The target is Autophagy-related protein 101 from Cantharellales.

Target sequence: MDLHTAHPIHVDVTIERSKTKEVLRALLHAILFHRLFGTIKPTTIEISEVTFPAVSDSDIERLVVQKVDTFFRALEDQPSGENGIKGGQLLVTFSERRPKKHWFTMGEEEVPWEEWVINASVHAPKHEHERRAIQSTLPGSLTRILRTILVRASSESGRQCVPPIVTAGVVSPFPLRITVVVGGVSVGGVD

Starting minibinder sequence: MELYELARIAYVTKLLNLTPEELKEIGINLEEFKKDFKEALKELMEKEGITAEEAQEMYDESFN

Predicted complex (target, then binder):
Amino acid sequence: MDLHTAHPIHVDVTIERSKTKEVLRALLHAILFHRLFGTIKPTTIEISEVTFPAVSDSDIERLVVQKVDTFFRALEDQPSGENGIKGGQLLVTFSERRPKKHWFTMGEEEVPWEEWVINASVHAPKHEHERRAIQSTLPGSLTRILRTILVRASSESGRQCVPPIVTAGVVSPFPLRITVVVGGVSVGGVD
Amino acid sequence: MELYELARIAYVTKLLNLTPEELKEIGINLEEFKKDFKEALKELMEKEGITAEEAQEMYDESFN
Repeated sequence: MDLHTAHPIHVDVTIERSKTKEVLRALLHAILFHRLFGTIKPTTIEISEVTFPAVSDSDIERLVVQKVDTFFRALEDQPSGENGIKGGQLLVTFSERRPKKHWFTMGEEEVPWEEWVINASVHAPKHEHERRAIQSTLPGSLTRILRTILVRASSESGRQCVPPIVTAGVVSPFPLRITVVVGGVSVGGVD
Repeated sequence: MELYELARIAYVTKLLNLTPEELKEIGINLEEFKKDFKEALKELMEKEGITAEEAQEMYDESFN
């Protein structure tokens, strides 16, 4: 096992278009809940009778909503693929800042230690029965995804990936970046 | 394991209503987890001065 590479953790979700923003917001919160260290206050998000752990922090919420909005707008601008389905990814990257010696100065670099990839398949069927079929599978799939997030974040290998926390004067120990990928390209800036 | 990590795992375990058998399937032994939680609370009592009653309340909120 390579403990220091940013080995991606994939989360695959199929979403009916009208639920896209709220489901992606909830998934981002669930991932962040396990990886923000410090004095955060837990809260919950309810989606289709499934309860998600969430972070009660205005800066985190602003970032999450911004990236979900960017994703949705970029996806709407894409032509539908085969079968009328649109896809994209949200990448959540956790890094650590390390000193980097340059020729004439001391600099700083961000070295990723964990990456999550939310692969979203967004369906907009024209017929109500098809829309209801996708919606009916959502609670089960979200529950499975929450268990996957718990397992991957809390496993021995997942815990061992977390770098030592540098104390004293550090507001956030790990830089967090959320990247929107639609049409195979990064959209908007990284965090 | 730090108390913050233990508390977050306990919080999600409770939200998902996982049984001891389901926890074992994902690599968590409930009795060892509870022991680790108690040890982390003892450290909090020693370092931050919370009372035994406060520690017991935190434990009960997580597992009861």

All structures here are computer models, and every effect on binding is a prediction drawn from them, not a measurement.

What does Leu15Asn do in the binder's first helix?

Prediction: The modelled interaction gets weaker. In the starting design, our first reference, Leu15 rests against target Pro53, while the mutant cannot be placed reliably on the target. A short polar amide is probably a poor replacement for leucine against the nonpolar proline ring.

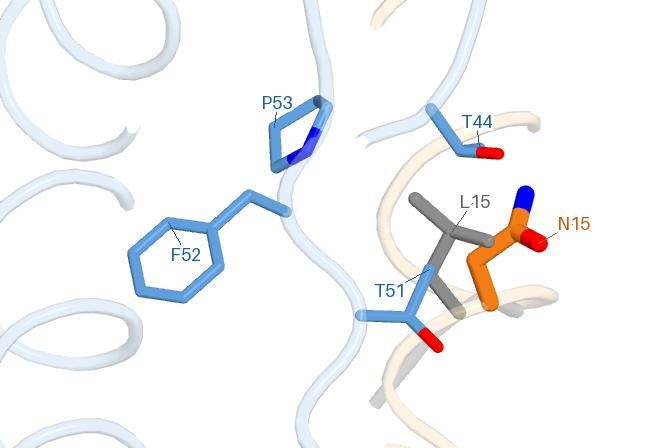
Leu15Asn is shown by target Thr44, Thr51, Phe52 and Pro53, with the old side chain gray, the new one orange and target residues blue. Dashes in these pictures mark polar contacts in a single prediction; a bond that most other predictions lack is treated as absent in the text.

How does the binder respond to Arg8Phe + Leu15Gln?

Prediction: The pair is predicted to be harmful. Arg8, also in helix 1, lies against target Phe33, and Leu15 against target Pro53; the mutant has no dependable binding pose. Another polar residue at 15 may be responsible, but losing arginine could matter too.

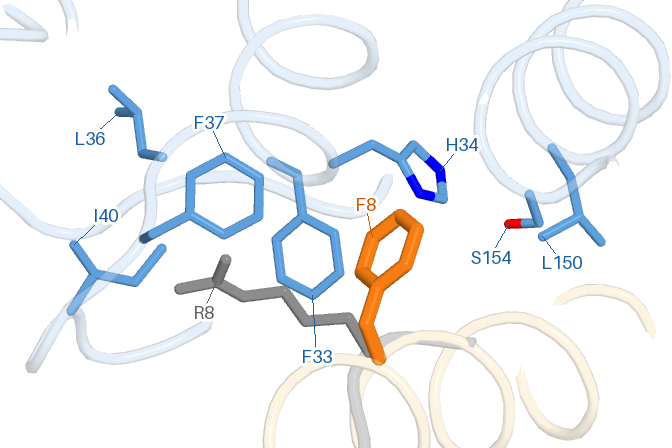
Arg8Phe is overlaid on the earlier pose, near target Phe33, His34, Leu36 and Phe37.

What follows from Tyr4Gln + Glu32Gln?

Prediction: Predicted affinity rises, and this mutant becomes the reference. Tyr4 in helix 1 only grazes target Gly38, whereas Gln4 hydrogen-bonds to that loop residue's backbone, a natural partner for a flexible amide. Position 32 in helix 3 makes no lasting contact either way. The new bond is a plausible cause, though the substitutions are not tested separately.

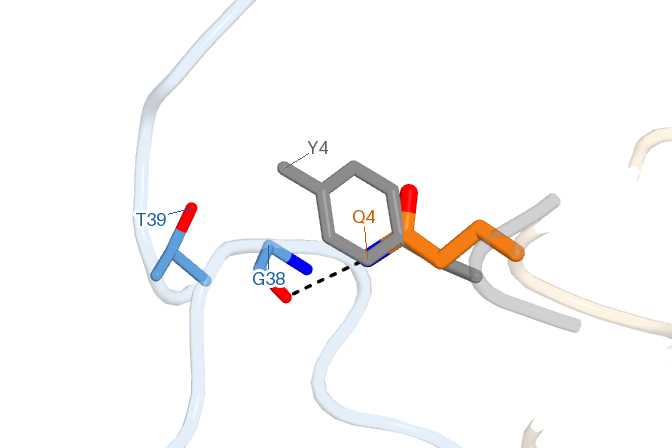
Tyr4Gln appears beside target Gly38 and Thr39.

What happens with Tyr11Phe + Val12Phe?

Prediction: The modelled interaction gets much weaker, with no trustworthy pose. In helix 1, Tyr11 touches target Phe33, Pro42 and Pro53, while Val12 nestles among target Phe33, His34, Pro53 and Leu150. A ring may overfill the valine's space, although the tyrosine's hydroxyl is lost as well.

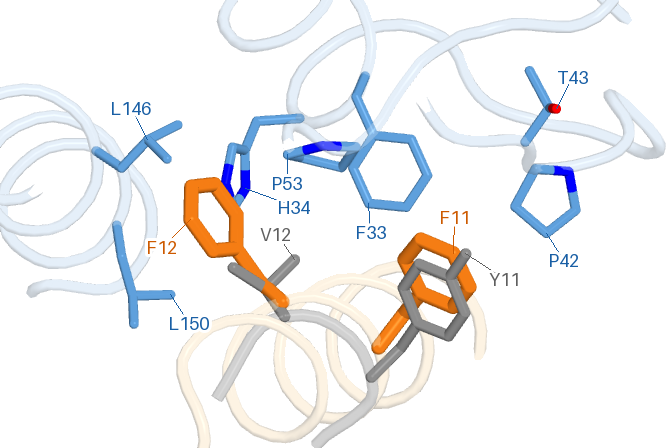
Tyr11Phe + Val12Phe is shown with target Phe33, His34, Pro42, Pro53 and Leu150.

How does Gln4Lys + Asn29Asp compare?

Prediction: The modelled interaction gets stronger, so both substitutions are carried forward. Lys4 gives up the hydrogen bond to target Gly38, and loop position 29 has no stable contact before or after. The contacts do not explain this gain.

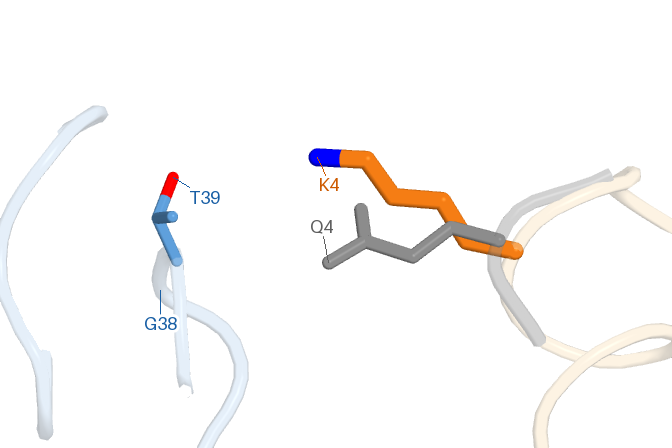
Gln4Lys is drawn next to target Gly38 and Thr39.

What is the effect of Met1Ile at the binder's N-terminus?

Prediction: Predicted affinity falls. Both side chains lean on target Arg159, and binder Arg8 loses a normally unfavorable proximity to the like charge of target Arg35. Neither observation accounts for the decline.

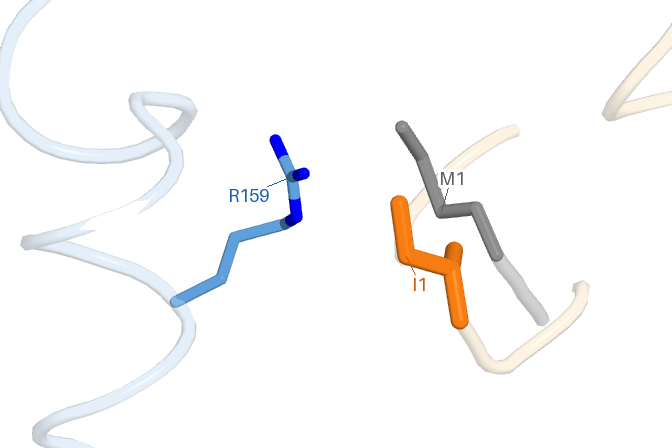
Met1Ile is shown alongside target Arg159.

Where does Leu16Met + Asn17Gly lead?

Prediction: The pair is predicted to be helpful and enters the reference. Leu16, at the end of helix 1, contacts target Leu146; Met16 keeps that contact and also reaches target Arg147. Its longer, flexible chain may suit the nonpolar stem of the arginine. Position 17 has no persistent contact, but glycine could contribute by easing the turn out of the helix.

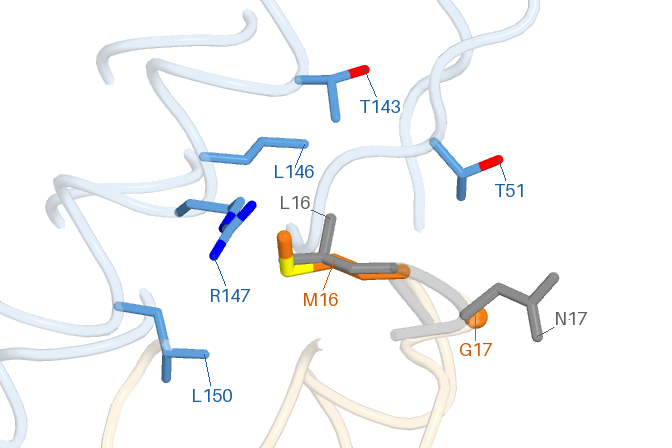
Leu16Met + Asn17Gly appears with target Thr143, Leu146, Arg147 and Leu150.

What comes of Met1Ser + Val12Leu?

Prediction: Predicted affinity falls sharply, and the mutant's placement is uncertain. Serine removes most of the side chain that meets target Arg159, while leucine adds bulk among target Phe33, His34, Pro53 and Leu150. Crowding at 12 would fit the phenylalanine mutant, but either substitution could be at fault.

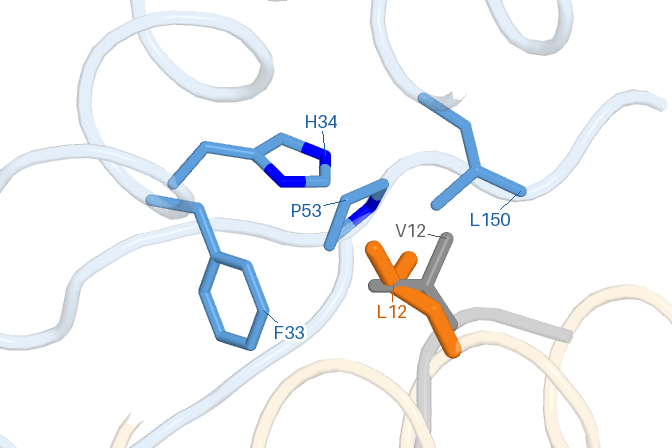
Val12Leu is drawn among target Phe33, His34, Pro53 and Leu150.

What does Thr13Ala change in helix 1?

Prediction: It is predicted to be very harmful. Thr13 brushes target Leu150, and alanine makes no consistent contact. Binder Ile28 now meets that leucine, while binder Arg8 loses hydrogen bonds to target His34 and Ser154 and its closeness to target Arg35. These wider changes suggest that position 13 helps set how the helix sits.

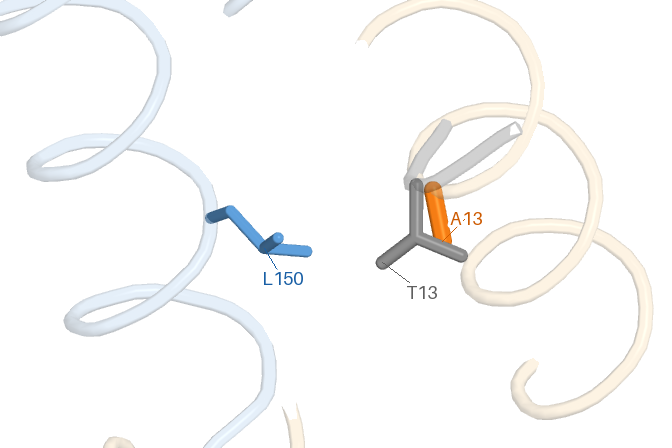
Thr13Ala is shown near target Leu150.

How does Leu15Gln + Glu22Arg fare?

Prediction: The modelled interaction weakens greatly, and no reliable pose emerges. In the current reference, Leu15 covers target Thr44, Thr51, Phe52 and Pro53, a strand surface that probably prefers a hydrocarbon to an amide. Glu22 in helix 2 lightly touches target Arg147, so arginine there may add charge repulsion.

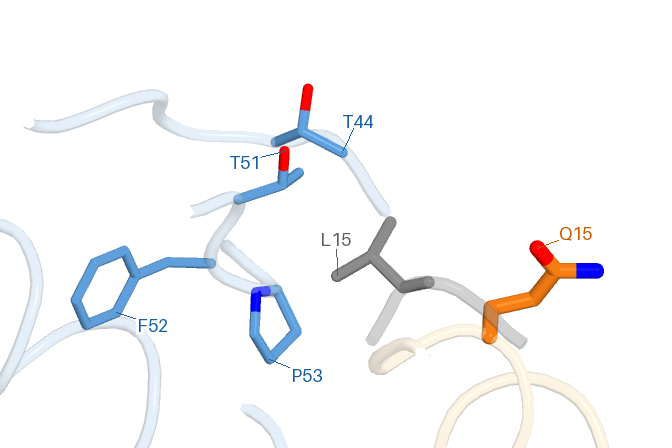
Leu15Gln is overlaid on the earlier pose, by target Thr44, Thr51, Phe52 and Pro53.

What results from Val12Leu + Ile26Val?

Prediction: Predicted affinity drops steeply, and the model cannot settle on a pose. Leucine again enlarges the side chain beside target Phe33 and Leu150, while valine shortens the helix 2 residue that meets target Val151. Both Val12Leu mutants do badly, which suggests a tight space at 12 without isolating the cause.

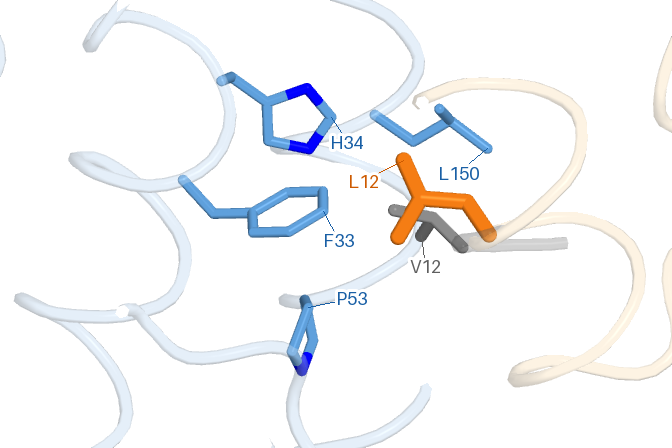
Val12Leu appears with target Phe33, His34, Pro53 and Leu150.

What about Glu5Tyr + Val12Trp + Leu15Tyr?

Prediction: The combination is predicted to be strongly harmful, leaving no credible pose. In the reference, Glu5 of helix 1 lies against target Arg159, and Val12 and Leu15 share target Pro53. The rings may be too bulky for this face, and Glu5Tyr also removes a negative charge beside an arginine.

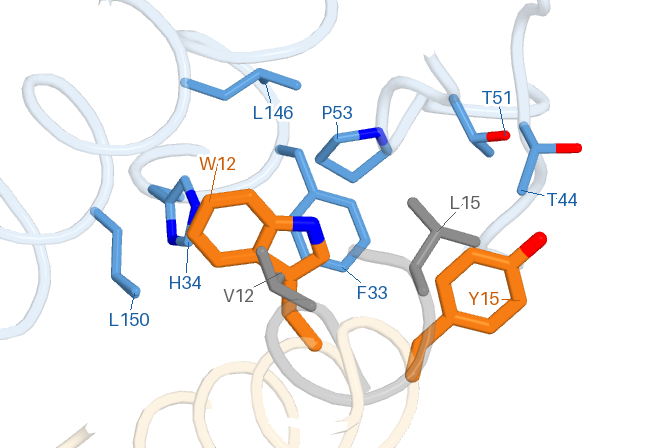
Val12Trp + Leu15Tyr is shown with target Phe33, His34, Thr44, Thr51, Pro53 and Leu150.

How is the binder affected by Ile26Leu + Glu57Lys + Met58Arg?

Prediction: The modelled interaction becomes far weaker. Leu26 retains the contact with target Val151, binder Ile28 gains one with target Leu150, and positions 57 and 58 in helix 4 form no steady contacts. This leaves the loss unexplained, though added positive charge might disfavor an arginine-rich site.

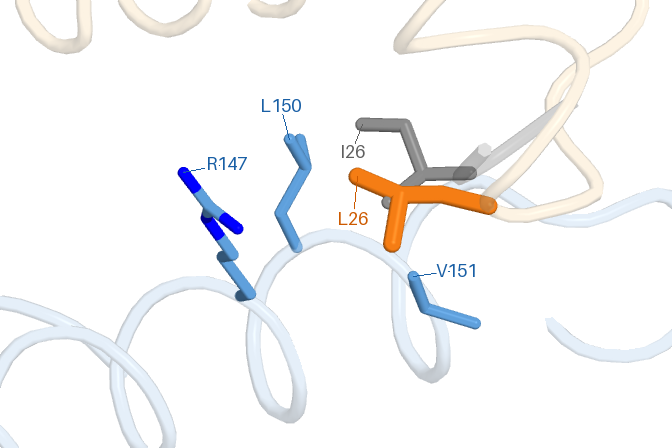
Ile26Leu is drawn beside target Arg147, Leu150 and Val151.

What does Met1Tyr + Lys4Met bring?

Prediction: Predicted affinity falls a long way, and the pose becomes doubtful. In the reference, Met1 meets target Arg159 and Lys4 skims target Phe37 and Gly38. Every mutant replacing Met1 has lost ground, so its flexible chain may matter, but Met4 could share the blame.

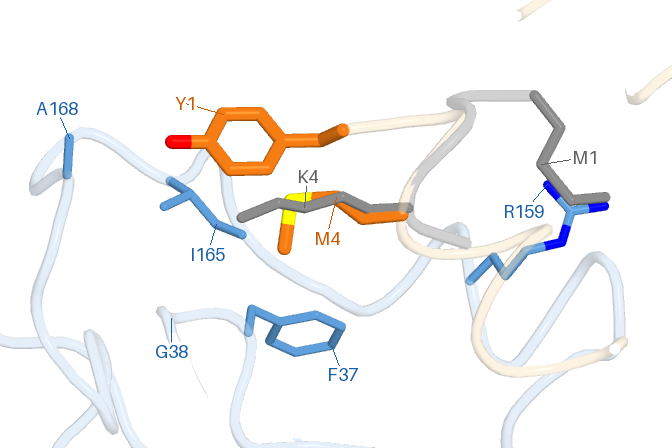
Met1Tyr + Lys4Met is overlaid on the earlier pose, near target Phe37, Gly38 and Arg159.

What is the outcome of Leu15Arg + Met16Ser?

Prediction: The modelled interaction is much weaker, with no convincing placement. Arginine brings a charge to the strand surface around target Pro53, and serine is probably too short to cover target Leu146 and Arg147 as methionine does. Loss of hydrophobic packing is a likely reason.

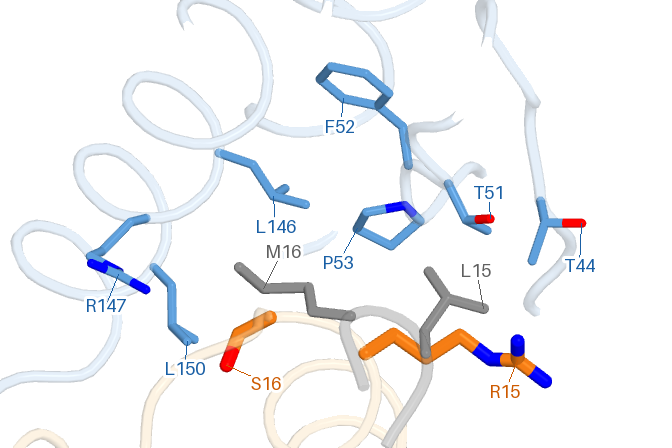
Leu15Arg + Met16Ser appears with target Thr51, Phe52, Pro53, Leu146 and Arg147.

How does the binder take Lys4Gln + Thr13Ile + Ile26Leu?

Prediction: Predicted affinity rises, making this the new reference. Gln4 restores the backbone hydrogen bond to target Gly38, Ile13 turns a light touch on target Leu150 into firm packing, and Leu26 reaches target Arg147 as well as Val151. Binder Glu5 gains a salt bridge to target Arg35. Binder Arg8 moves away from that arginine and target His34, and hydrogen-bonds to the backbones of target Phe33 and Leu36.

No single substitution can take the credit. Still, Leu26 is evidently compatible with a gain, so positions 57 and 58 may explain the earlier loss involving it.

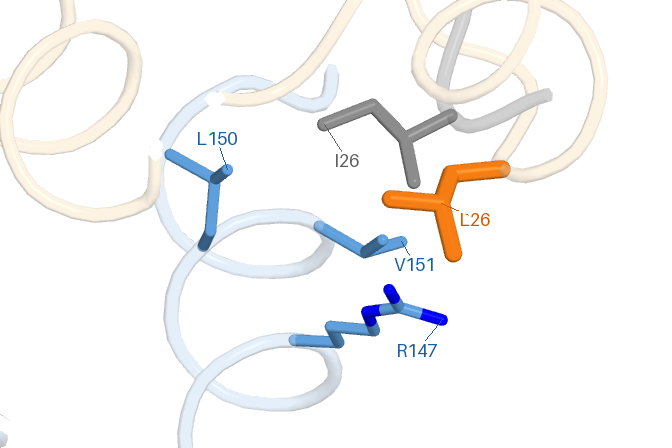
Ile26Leu is shown with target Arg147, Leu150 and Val151.

What difference does Ile13Leu make?

Prediction: It is predicted to do great harm. Leucine only grazes target Leu150. Binder Tyr11 gains a hydrogen bond to the backbone of target Thr43, but binder Arg8 loses its bond to target Phe33. The salt bridges from binder Glu5 to target Arg35 and binder Asp36 to target Arg159 also disappear. Threonine and isoleucine branch close to the backbone, unlike alanine and leucine, so that shape may be what position 13 needs.

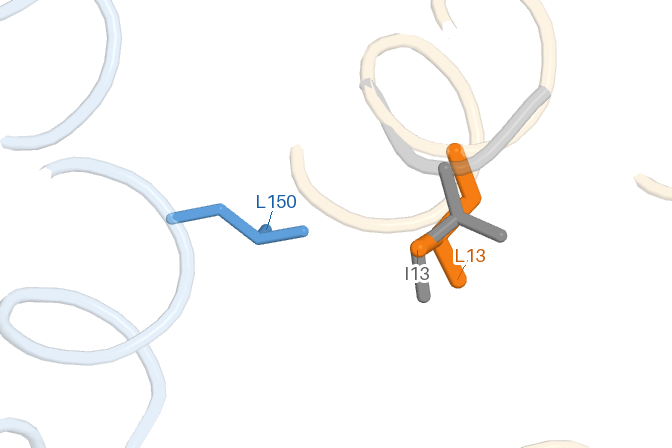
Ile13Leu is drawn next to target Leu150.

What does Phe33Leu do in the binder's third helix?

Prediction: The modelled interaction gets stronger, and the substitution is kept. Both side chains make only slight contact with target Arg159, so the contacts offer no explanation.

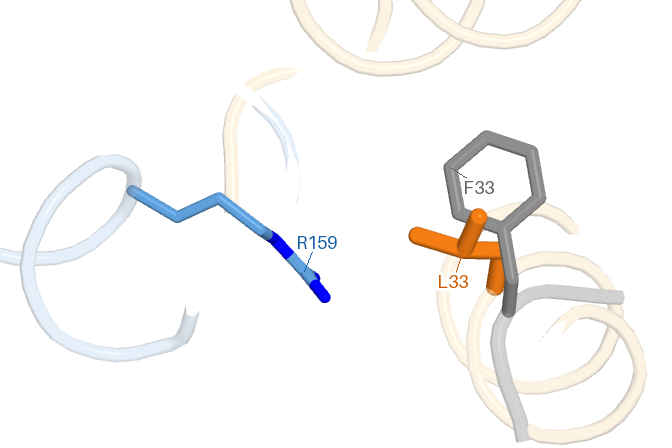
Binder Phe33Leu appears near target Arg159.

This mutant is the best design overall, with a confidently modelled interface and predicted affinity far above the start. It carries Tyr4Gln + Thr13Ile + Leu16Met + Asn17Gly + Ile26Leu + Asn29Asp + Glu32Gln + Phe33Leu.

Final sequence: MELQELARIAYVIKLMGLTPEELKELGIDLEQLKKDFKEALKELMEKEGITAEEAQEMYDESFN

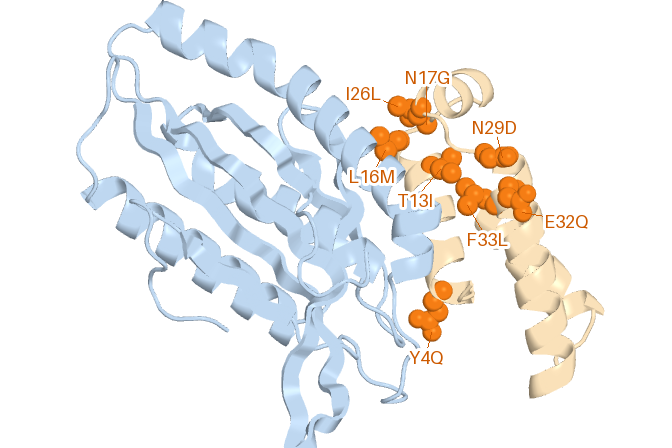
The final complex shows the target in pale blue, the binder in pale orange and side chains that differ from the start as orange spheres.

The predictions favor a closely fitted hydrophobic face on the binder's first helix. Small Val12 sits among target Phe33, His34, Pro53 and Leu150, with Tyr11 against target Phe33 and Pro42, and Leu15 over target Thr44, Thr51 and Pro53. Along the target helix spanning Leu146 to Ser154, the models favor the binder's nonpolar Ile9, Ile13, Met16, Leu26 and Ile28.

Around this core, the best model places polar partners. Binder Gln4 and Arg8 hydrogen-bond to the target backbone, while acidic Glu5, Glu22 and Asp36 pair with target Arg35, Arg147 and Arg159, respectively.

The predictions argue against asparagine at binder position 15, alanine or leucine at 13, and isoleucine at 1. On evidence from combined substitutions only, they also discourage larger residues at 12, other polar or aromatic residues at 15, and added positive charge at 22, 57 and 58.